The starting design was a 122-residue nanobody (VHH) modelled against YnaB, an uncharacterized protein from Bacillus subtilis. Its CDR3 lay along the target's N-terminal strand, while CDR1, CDR2 and part of the framework rested against a neighbouring helix.

Target sequence: MEDATFHFKDPASPQEISDIEQKLGVTFPNDYKEFLLQHNGMEMFDGIEILSLEGIIEYNEVQDFPEGYVLIGYHFDGRYVIDTNKSKNGLGYMLYLDSIDDIEDAINLDSNFEIWFDMLVSLNGTKYWEVNPNLQEYYKLVSE

Starting nanobody: QVQLQESGGGLVQPGGSLRLSCAASGFTDSIMLQSWVRQAPGEGREWVSSIDAADGGTYYDDSVKGRFTIARDNVKNTLYLLMDSLKSDDTAVYYCTTVLVNSAKKELHLVWGQGTQVTVSS

The predicted pose of the binder on its target:
């Protein structure tokens, strides 16, 4: 087992969050906004980053995503994306994209932000969707 | 430094129940999140359940929803996992984890317990 330390930034204000929502034309999920109100960005496990609101503006300018998709973090070259269209309906809205993937190739993590964060932290930053035995068994069967 | 110690594991028959406890020693910064994670032999770690320390919201992996209950006793500062309707697939070492906030350093600290063995066999 390995204890870990993460570094976070000061809370975002409700107004800062609202300004970014207006700029991007989206509504962020409530659990993600609650995180930002405590930590406007965070660095975890060397190579995992949850973007600050400033970073969201900067890095989303260079993405070619359909409307409603927002990059909110990195896992080395991999990307964590919120599908804000799904969050309106209470569906799992967290996506993972490899560095070379287009949005059509995104892996649906079947989670909201809070569950994604809990699982990622509890599993020491492991990409749990890649090493889940059920998913590995399924891909093995399909690819043979 | 904070240390977490699990207890309450053991051998139980399928359909049985267990209550796991996680005690913290060494008072620390504010608790943000507490979780249970399990690991079966030869498998990766699997998140089981979490509880948000601020609002008490609870979350469960689909495989345990309806059978397991996470709870916290604020007076004893102890985390519990109540496990009912146990199956052989629940056999694992169960770890508690705690995320602590150090506001002065702007750091979160993830701390792991030592683990307690749960074995479900007929």

All structures and changes in binding were computed predictions, and none was measured experimentally. Residues are numbered sequentially along each chain, not by an antibody convention.

Binder residues Lys106, Leu108 and Leu110 made backbone hydrogen bonds to target Phe8, Phe6 and Ala4, respectively, and binder Trp112 lay against the target's N-terminus and Asn124. Along the helix, binder Leu33, Ser35, Val37, Trp47 and Tyr59 covered a surface running from target Glu114 to Ser122. Each variant was compared with the best design so far, called the parent sequence.

The first swap, His109Lys, replaced a CDR3 histidine that touched and hydrogen-bonded to target Thr5. It was predicted to destabilize the complex. The variant could not be placed reliably on the target, so its contacts offered no explanation, and it was set aside.

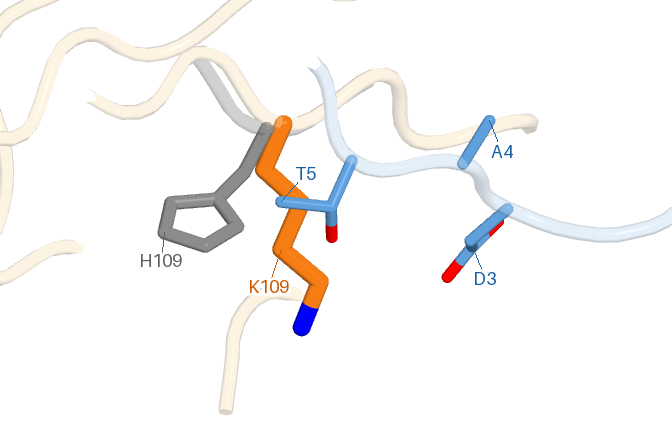
His109Lys near target Asp3, Ala4 and Thr5, with the old side chain in gray, the new one in orange and target residues in blue. Dashes in these pictures mark polar contacts in a single prediction; a bond that most other predictions lack is treated as absent in the text.

In CDR1, Leu33His changed a leucine that rested against target Asp118. Predicted affinity stayed about the same, and leucine was kept. The histidine hydrogen-bonded to Asp118, but the bond from binder Ser35 to target Ser122 disappeared amid other shifts, so gains and losses may have cancelled.

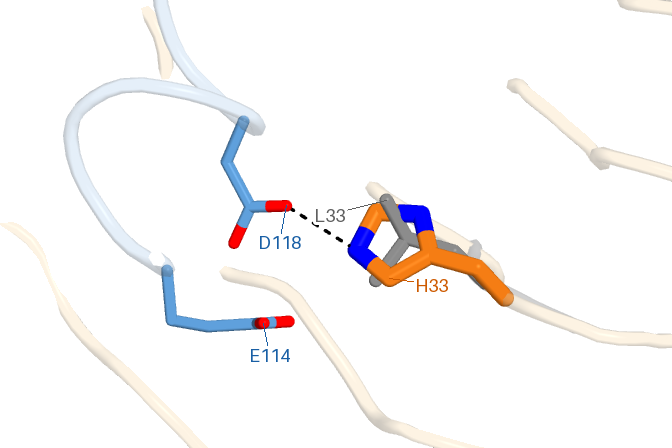
Leu33His beside target Glu114 and Asp118.

Ser50Tyr enlarged a CDR2 residue that only grazed target Asp118. No appreciable change in affinity was expected, and the parent sequence stood. Tyrosine reached Asp118, lying against it and forming a hydrogen bond. That gain was perhaps offset by the loss of bonds from binder Ser35 and Trp112 to target Ser122 and Asn124.

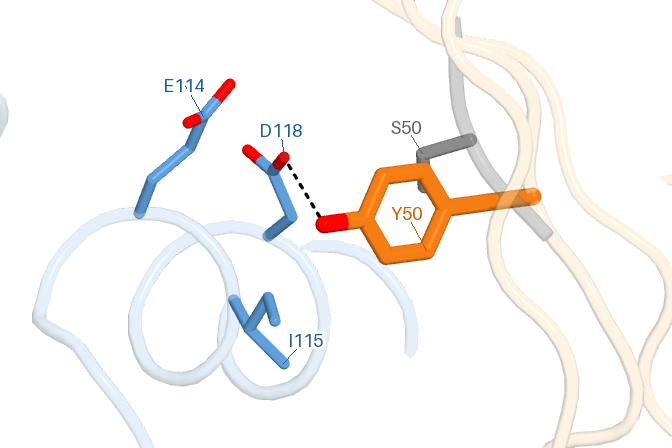
Ser50Tyr with target Glu114, Ile115 and Asp118.

Glu107Phe put an aromatic ring in CDR3, where glutamate had lain across target Thr5 and His7. The swap was predicted to destabilize the complex severely and was dropped. No trustworthy binding arrangement emerged. A bulky hydrophobic ring may be a poor partner for this polar face of the strand.

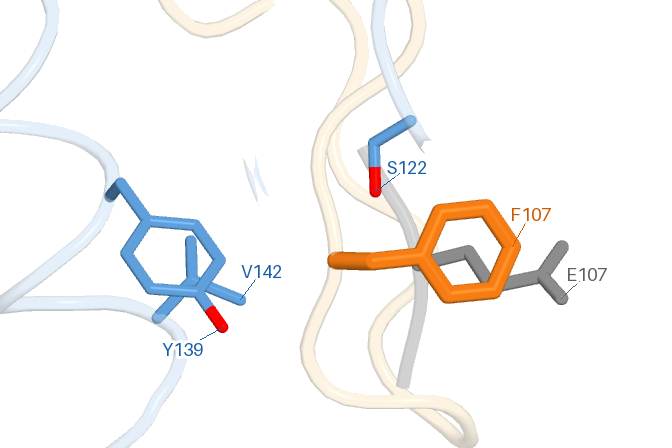
Glu107Phe, with the old binder laid onto the new pose and target Ser122, Tyr139 and Val142 drawn.

At the same position over target Thr5 and His7, Glu107Gln exchanged the acid for an amide. This left the modelled stability essentially unchanged, so glutamate stayed. Glutamine still touched Thr5 but no longer His7. Taken with the phenylalanine result, this suggested that polarity and shape mattered more here than negative charge.

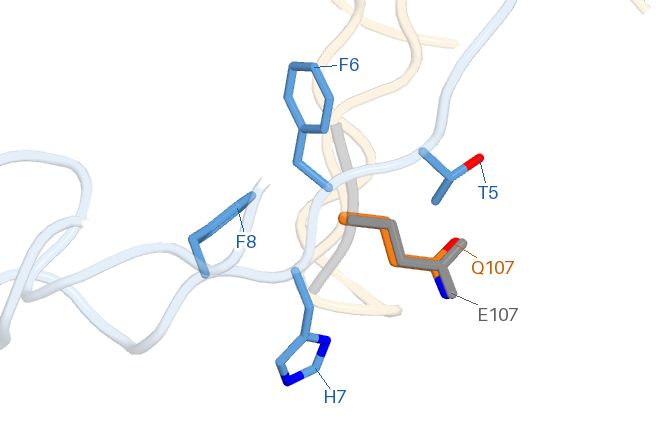
Glu107Gln along target Thr5, Phe6, His7 and Phe8.

Lys106Ser shortened a CDR3 residue that paired with the backbone of target Phe8, leaned on that residue and formed a salt bridge with Asp10. The expected effect on affinity was neutral, and the swap was not retained. Serine preserved both interactions with Phe8 without reaching Asp10, which implied that the salt bridge brought little net benefit.

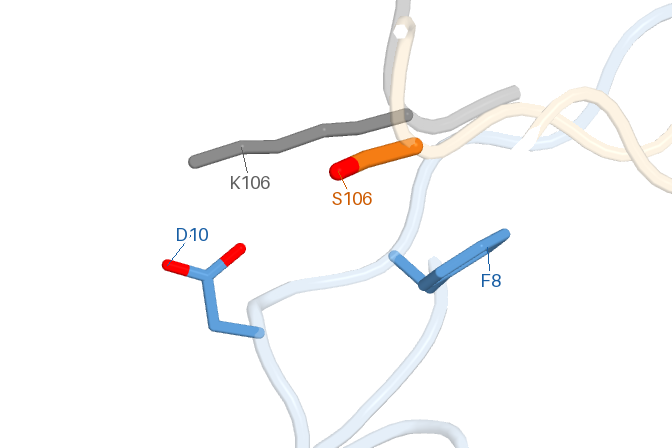
Lys106Ser next to target Phe8 and Asp10.

Further along CDR3, Leu110Phe enlarged a leucine that paired with the backbone of target Ala4 and nestled among Ala4, Phe45 and Val121. A large loss of stability was predicted for the complex, and leucine remained. The model gave no dependable placement from which to read new contacts. Plausibly, the hydrophobic pocket that accommodated leucine was too tight for a rigid ring.

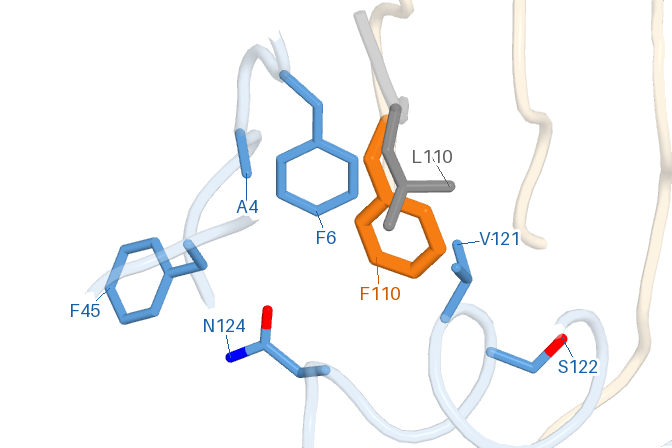
Leu110Phe among target Ala4, Phe6, Phe45, Val121, Ser122 and Asn124.

Lys106Ile placed a branched hydrocarbon where the binder's lysine met target Phe8 and Asp10. It was expected to reduce affinity sharply, leaving the parent sequence in place. The binder's position became too uncertain for contacts to be read. Since serine had been tolerated, isoleucine's branching or hydrophobicity was a likelier cause than the missing charge.

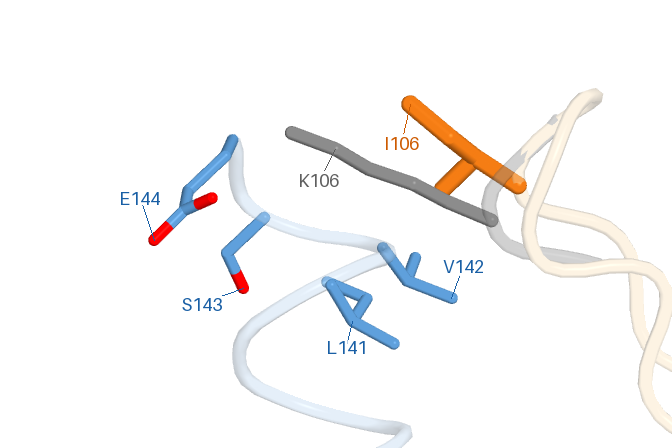
Lys106Ile, with the old binder superimposed on the new pose and target Leu141, Val142, Ser143 and Glu144 drawn.

Lys106Asn offered target Phe8 and Asp10 a short, neutral amide in place of that lysine. This swap was expected to enhance affinity, and the variant became the parent sequence. Asparagine kept the backbone pairing and side-chain contact with Phe8 and hydrogen-bonded to Asp10, although binder His109 lost its bond to target Thr5. It may have suited the site by being polar, unlike isoleucine, longer than serine, and less flexible than lysine.

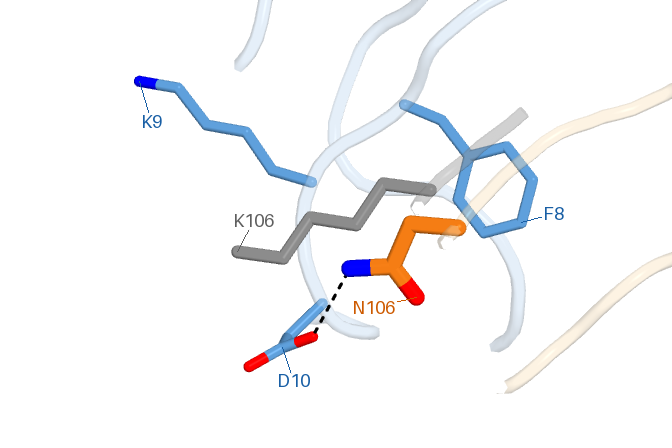
Lys106Asn beside target Phe8, Lys9 and Asp10.

On this background, Met32Tyr replaced a CDR1 methionine that lay against target Phe117. The change was predicted to stabilize the complex greatly, and it was carried forward with Asn106. Tyrosine maintained the Phe117 contact while also resting on target His39 and hydrogen-bonding to it. Nearby, binder Ser50 and Tyr59 settled against target Asp118 and Glu114. An aromatic ring tipped with a hydroxyl probably served both the hydrophobic and the polar parts of this site, as methionine could not.

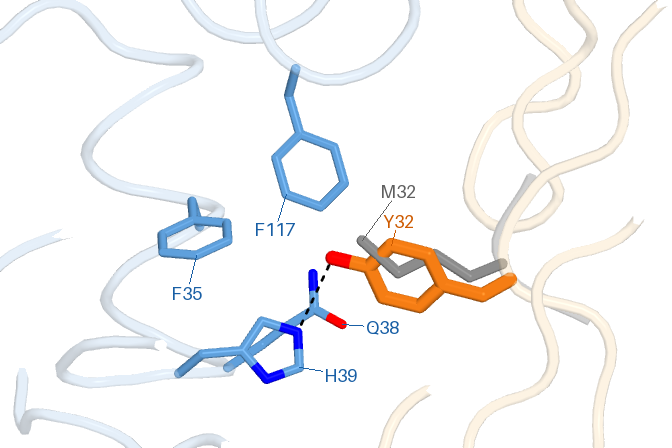
Met32Tyr with target Phe35, Gln38, His39 and Phe117.

Val111Asn altered a CDR3 valine that sat against target Asp3. A slight enhancement of affinity was expected, and the swap joined the parent sequence. Asparagine only brushed Asp3, and the bond between binder His109 and target Thr5, which came and went between models, was absent. These contacts did not explain the gain, though a polar side chain may be more comfortable than valine beside an acid.

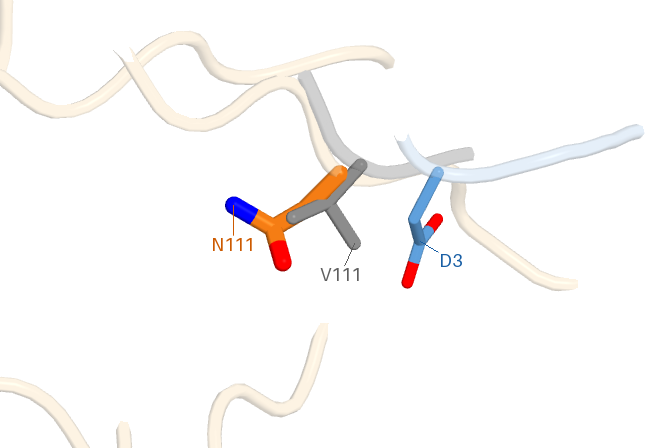
Val111Asn next to target Asp3.

With Tyr32 and Asn111 in place, Asn106Lys restored the starting residue where asparagine paired with target Phe8 and hydrogen-bonded to Asp10. The reversal was predicted to destabilize the complex slightly, so asparagine stayed. Lysine held on to Phe8 and remade the salt bridge to Asp10. Among several shifts elsewhere, binder Tyr32 lost contact with target Phe117, and binder Ser35 lost its bond to target Ser122. The result agreed with the earlier comparison in suggesting that a compact hydrogen-bonding group served better here than a long, charged one.

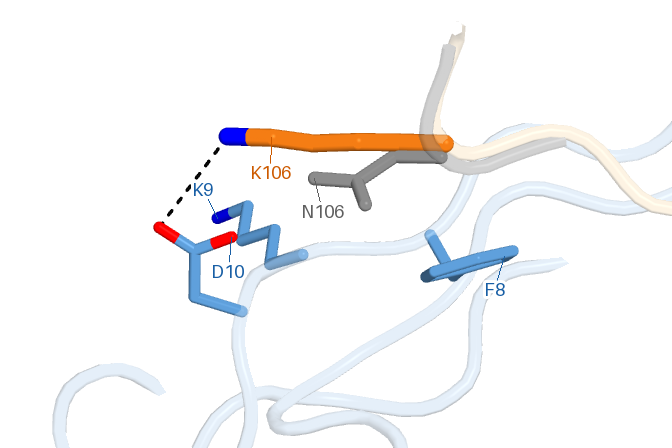
Asn106Lys near target Phe8, Lys9 and Asp10.

His109Lys was then made in the updated parent sequence, where the histidine touched target Thr5 without a hydrogen bond. Once more it was expected to reduce affinity and was discarded. This time the binder could be placed, and lysine also touched Thr5, so the contacts gave no clear cause. The same outcome on both backgrounds hinted that the compact ring fitted over the strand better than a flexible, charged chain.

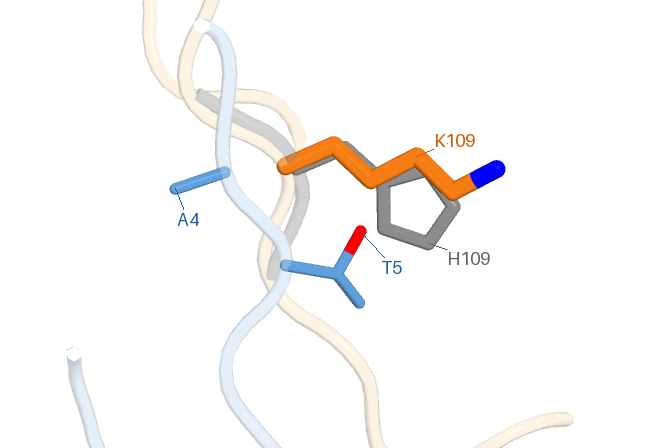
His109Lys alongside target Ala4 and Thr5.

In CDR2, Asp52Arg reversed the charge of an aspartate lying close to target Glu114, another acid. The prediction was a strongly destabilized complex, and aspartate was retained. Arginine did lie against Glu114 and formed salt bridges with both it and target Asp118. However, binder Tyr32 gave up its contact and hydrogen bond with target His39 and engaged Asp118 instead. The long side chain may have shifted the binder on the helix, costing more than the new charge pairs returned.

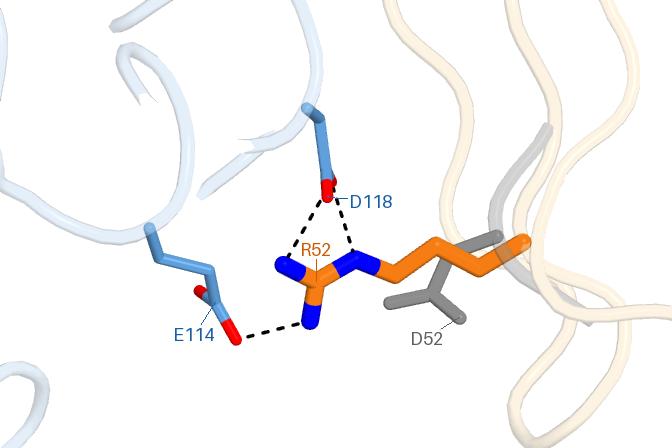
Asp52Arg near target Glu114 and Asp118, with the old binder overlaid on the new pose.

Val99Leu lengthened a CDR3 residue that scarcely reached target Val121. Affinity was expected to fall, and the parent sequence was left unchanged. Leucine pressed against target Phe6, Phe117 and Val121, while binder Trp47 lost contact with target Leu123 and gained it with Ile115. Added hydrophobic contact would ordinarily look helpful, so the reason was uncertain, but the larger side chain may have crowded the junction of strand and helix.

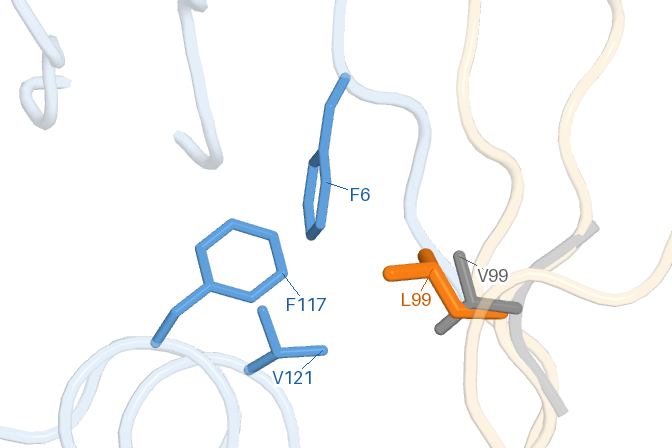
Val99Leu among target Phe6, Phe117 and Val121.

The best design of the series was Met32Tyr+Lys106Asn+Val111Asn. It was predicted to form a far more stable complex than the starting nanobody, and its interface was modelled with confidence.

Final nanobody: QVQLQESGGGLVQPGGSLRLSCAASGFTDSIYLQSWVRQAPGEGREWVSSIDAADGGTYYDDSVKGRFTIARDNVKNTLYLLMDSLKSDDTAVYYCTTVLVNSAKNELHLNWGQGTQVTVSS

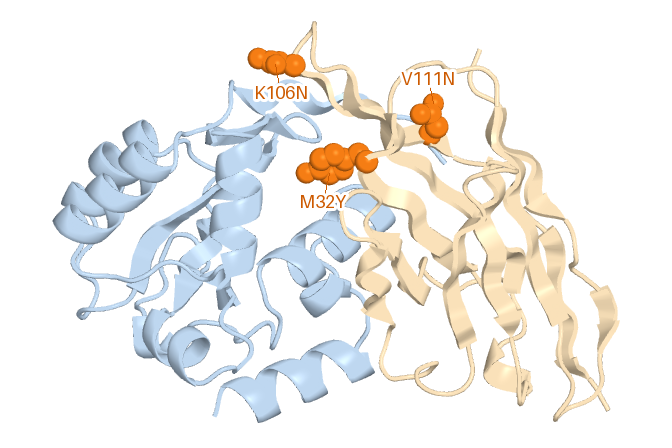
The whole final complex, with the target in pale blue, the binder in pale orange and the side chains of Met32Tyr+Lys106Asn+Val111Asn as orange spheres.

Overall, the predictions favored a binder that paired its CDR3 backbone with YnaB's N-terminal strand through positions 106, 108 and 110 while covering the adjacent helix. Binder Leu108 lay on target Phe6, Phe8 and Met42, and binder Trp112 covered the target's N-terminus and Asn124, though neither was varied. Position 110 did much better with leucine than with phenylalanine among target Ala4, Phe45 and Val121. The rest of this stretch favored polar side chains: asparagine at 106 to reach target Asp10, glutamate or glutamine at 107, histidine over lysine at 109 and, by a small margin, asparagine over valine at 111. The largest predicted gain came from tyrosine at 32, spanning target His39 and Phe117.

The predictions argued against isoleucine at 106, phenylalanine at 107, extra bulk at 99 or 110, and arginine at 52. New hydrogen bonds to target Asp118 from binder positions 33 or 50 made no appreciable difference. On this surface, an added contact or salt bridge was not enough to raise predicted affinity, and each had to be weighed against what moved elsewhere in the interface.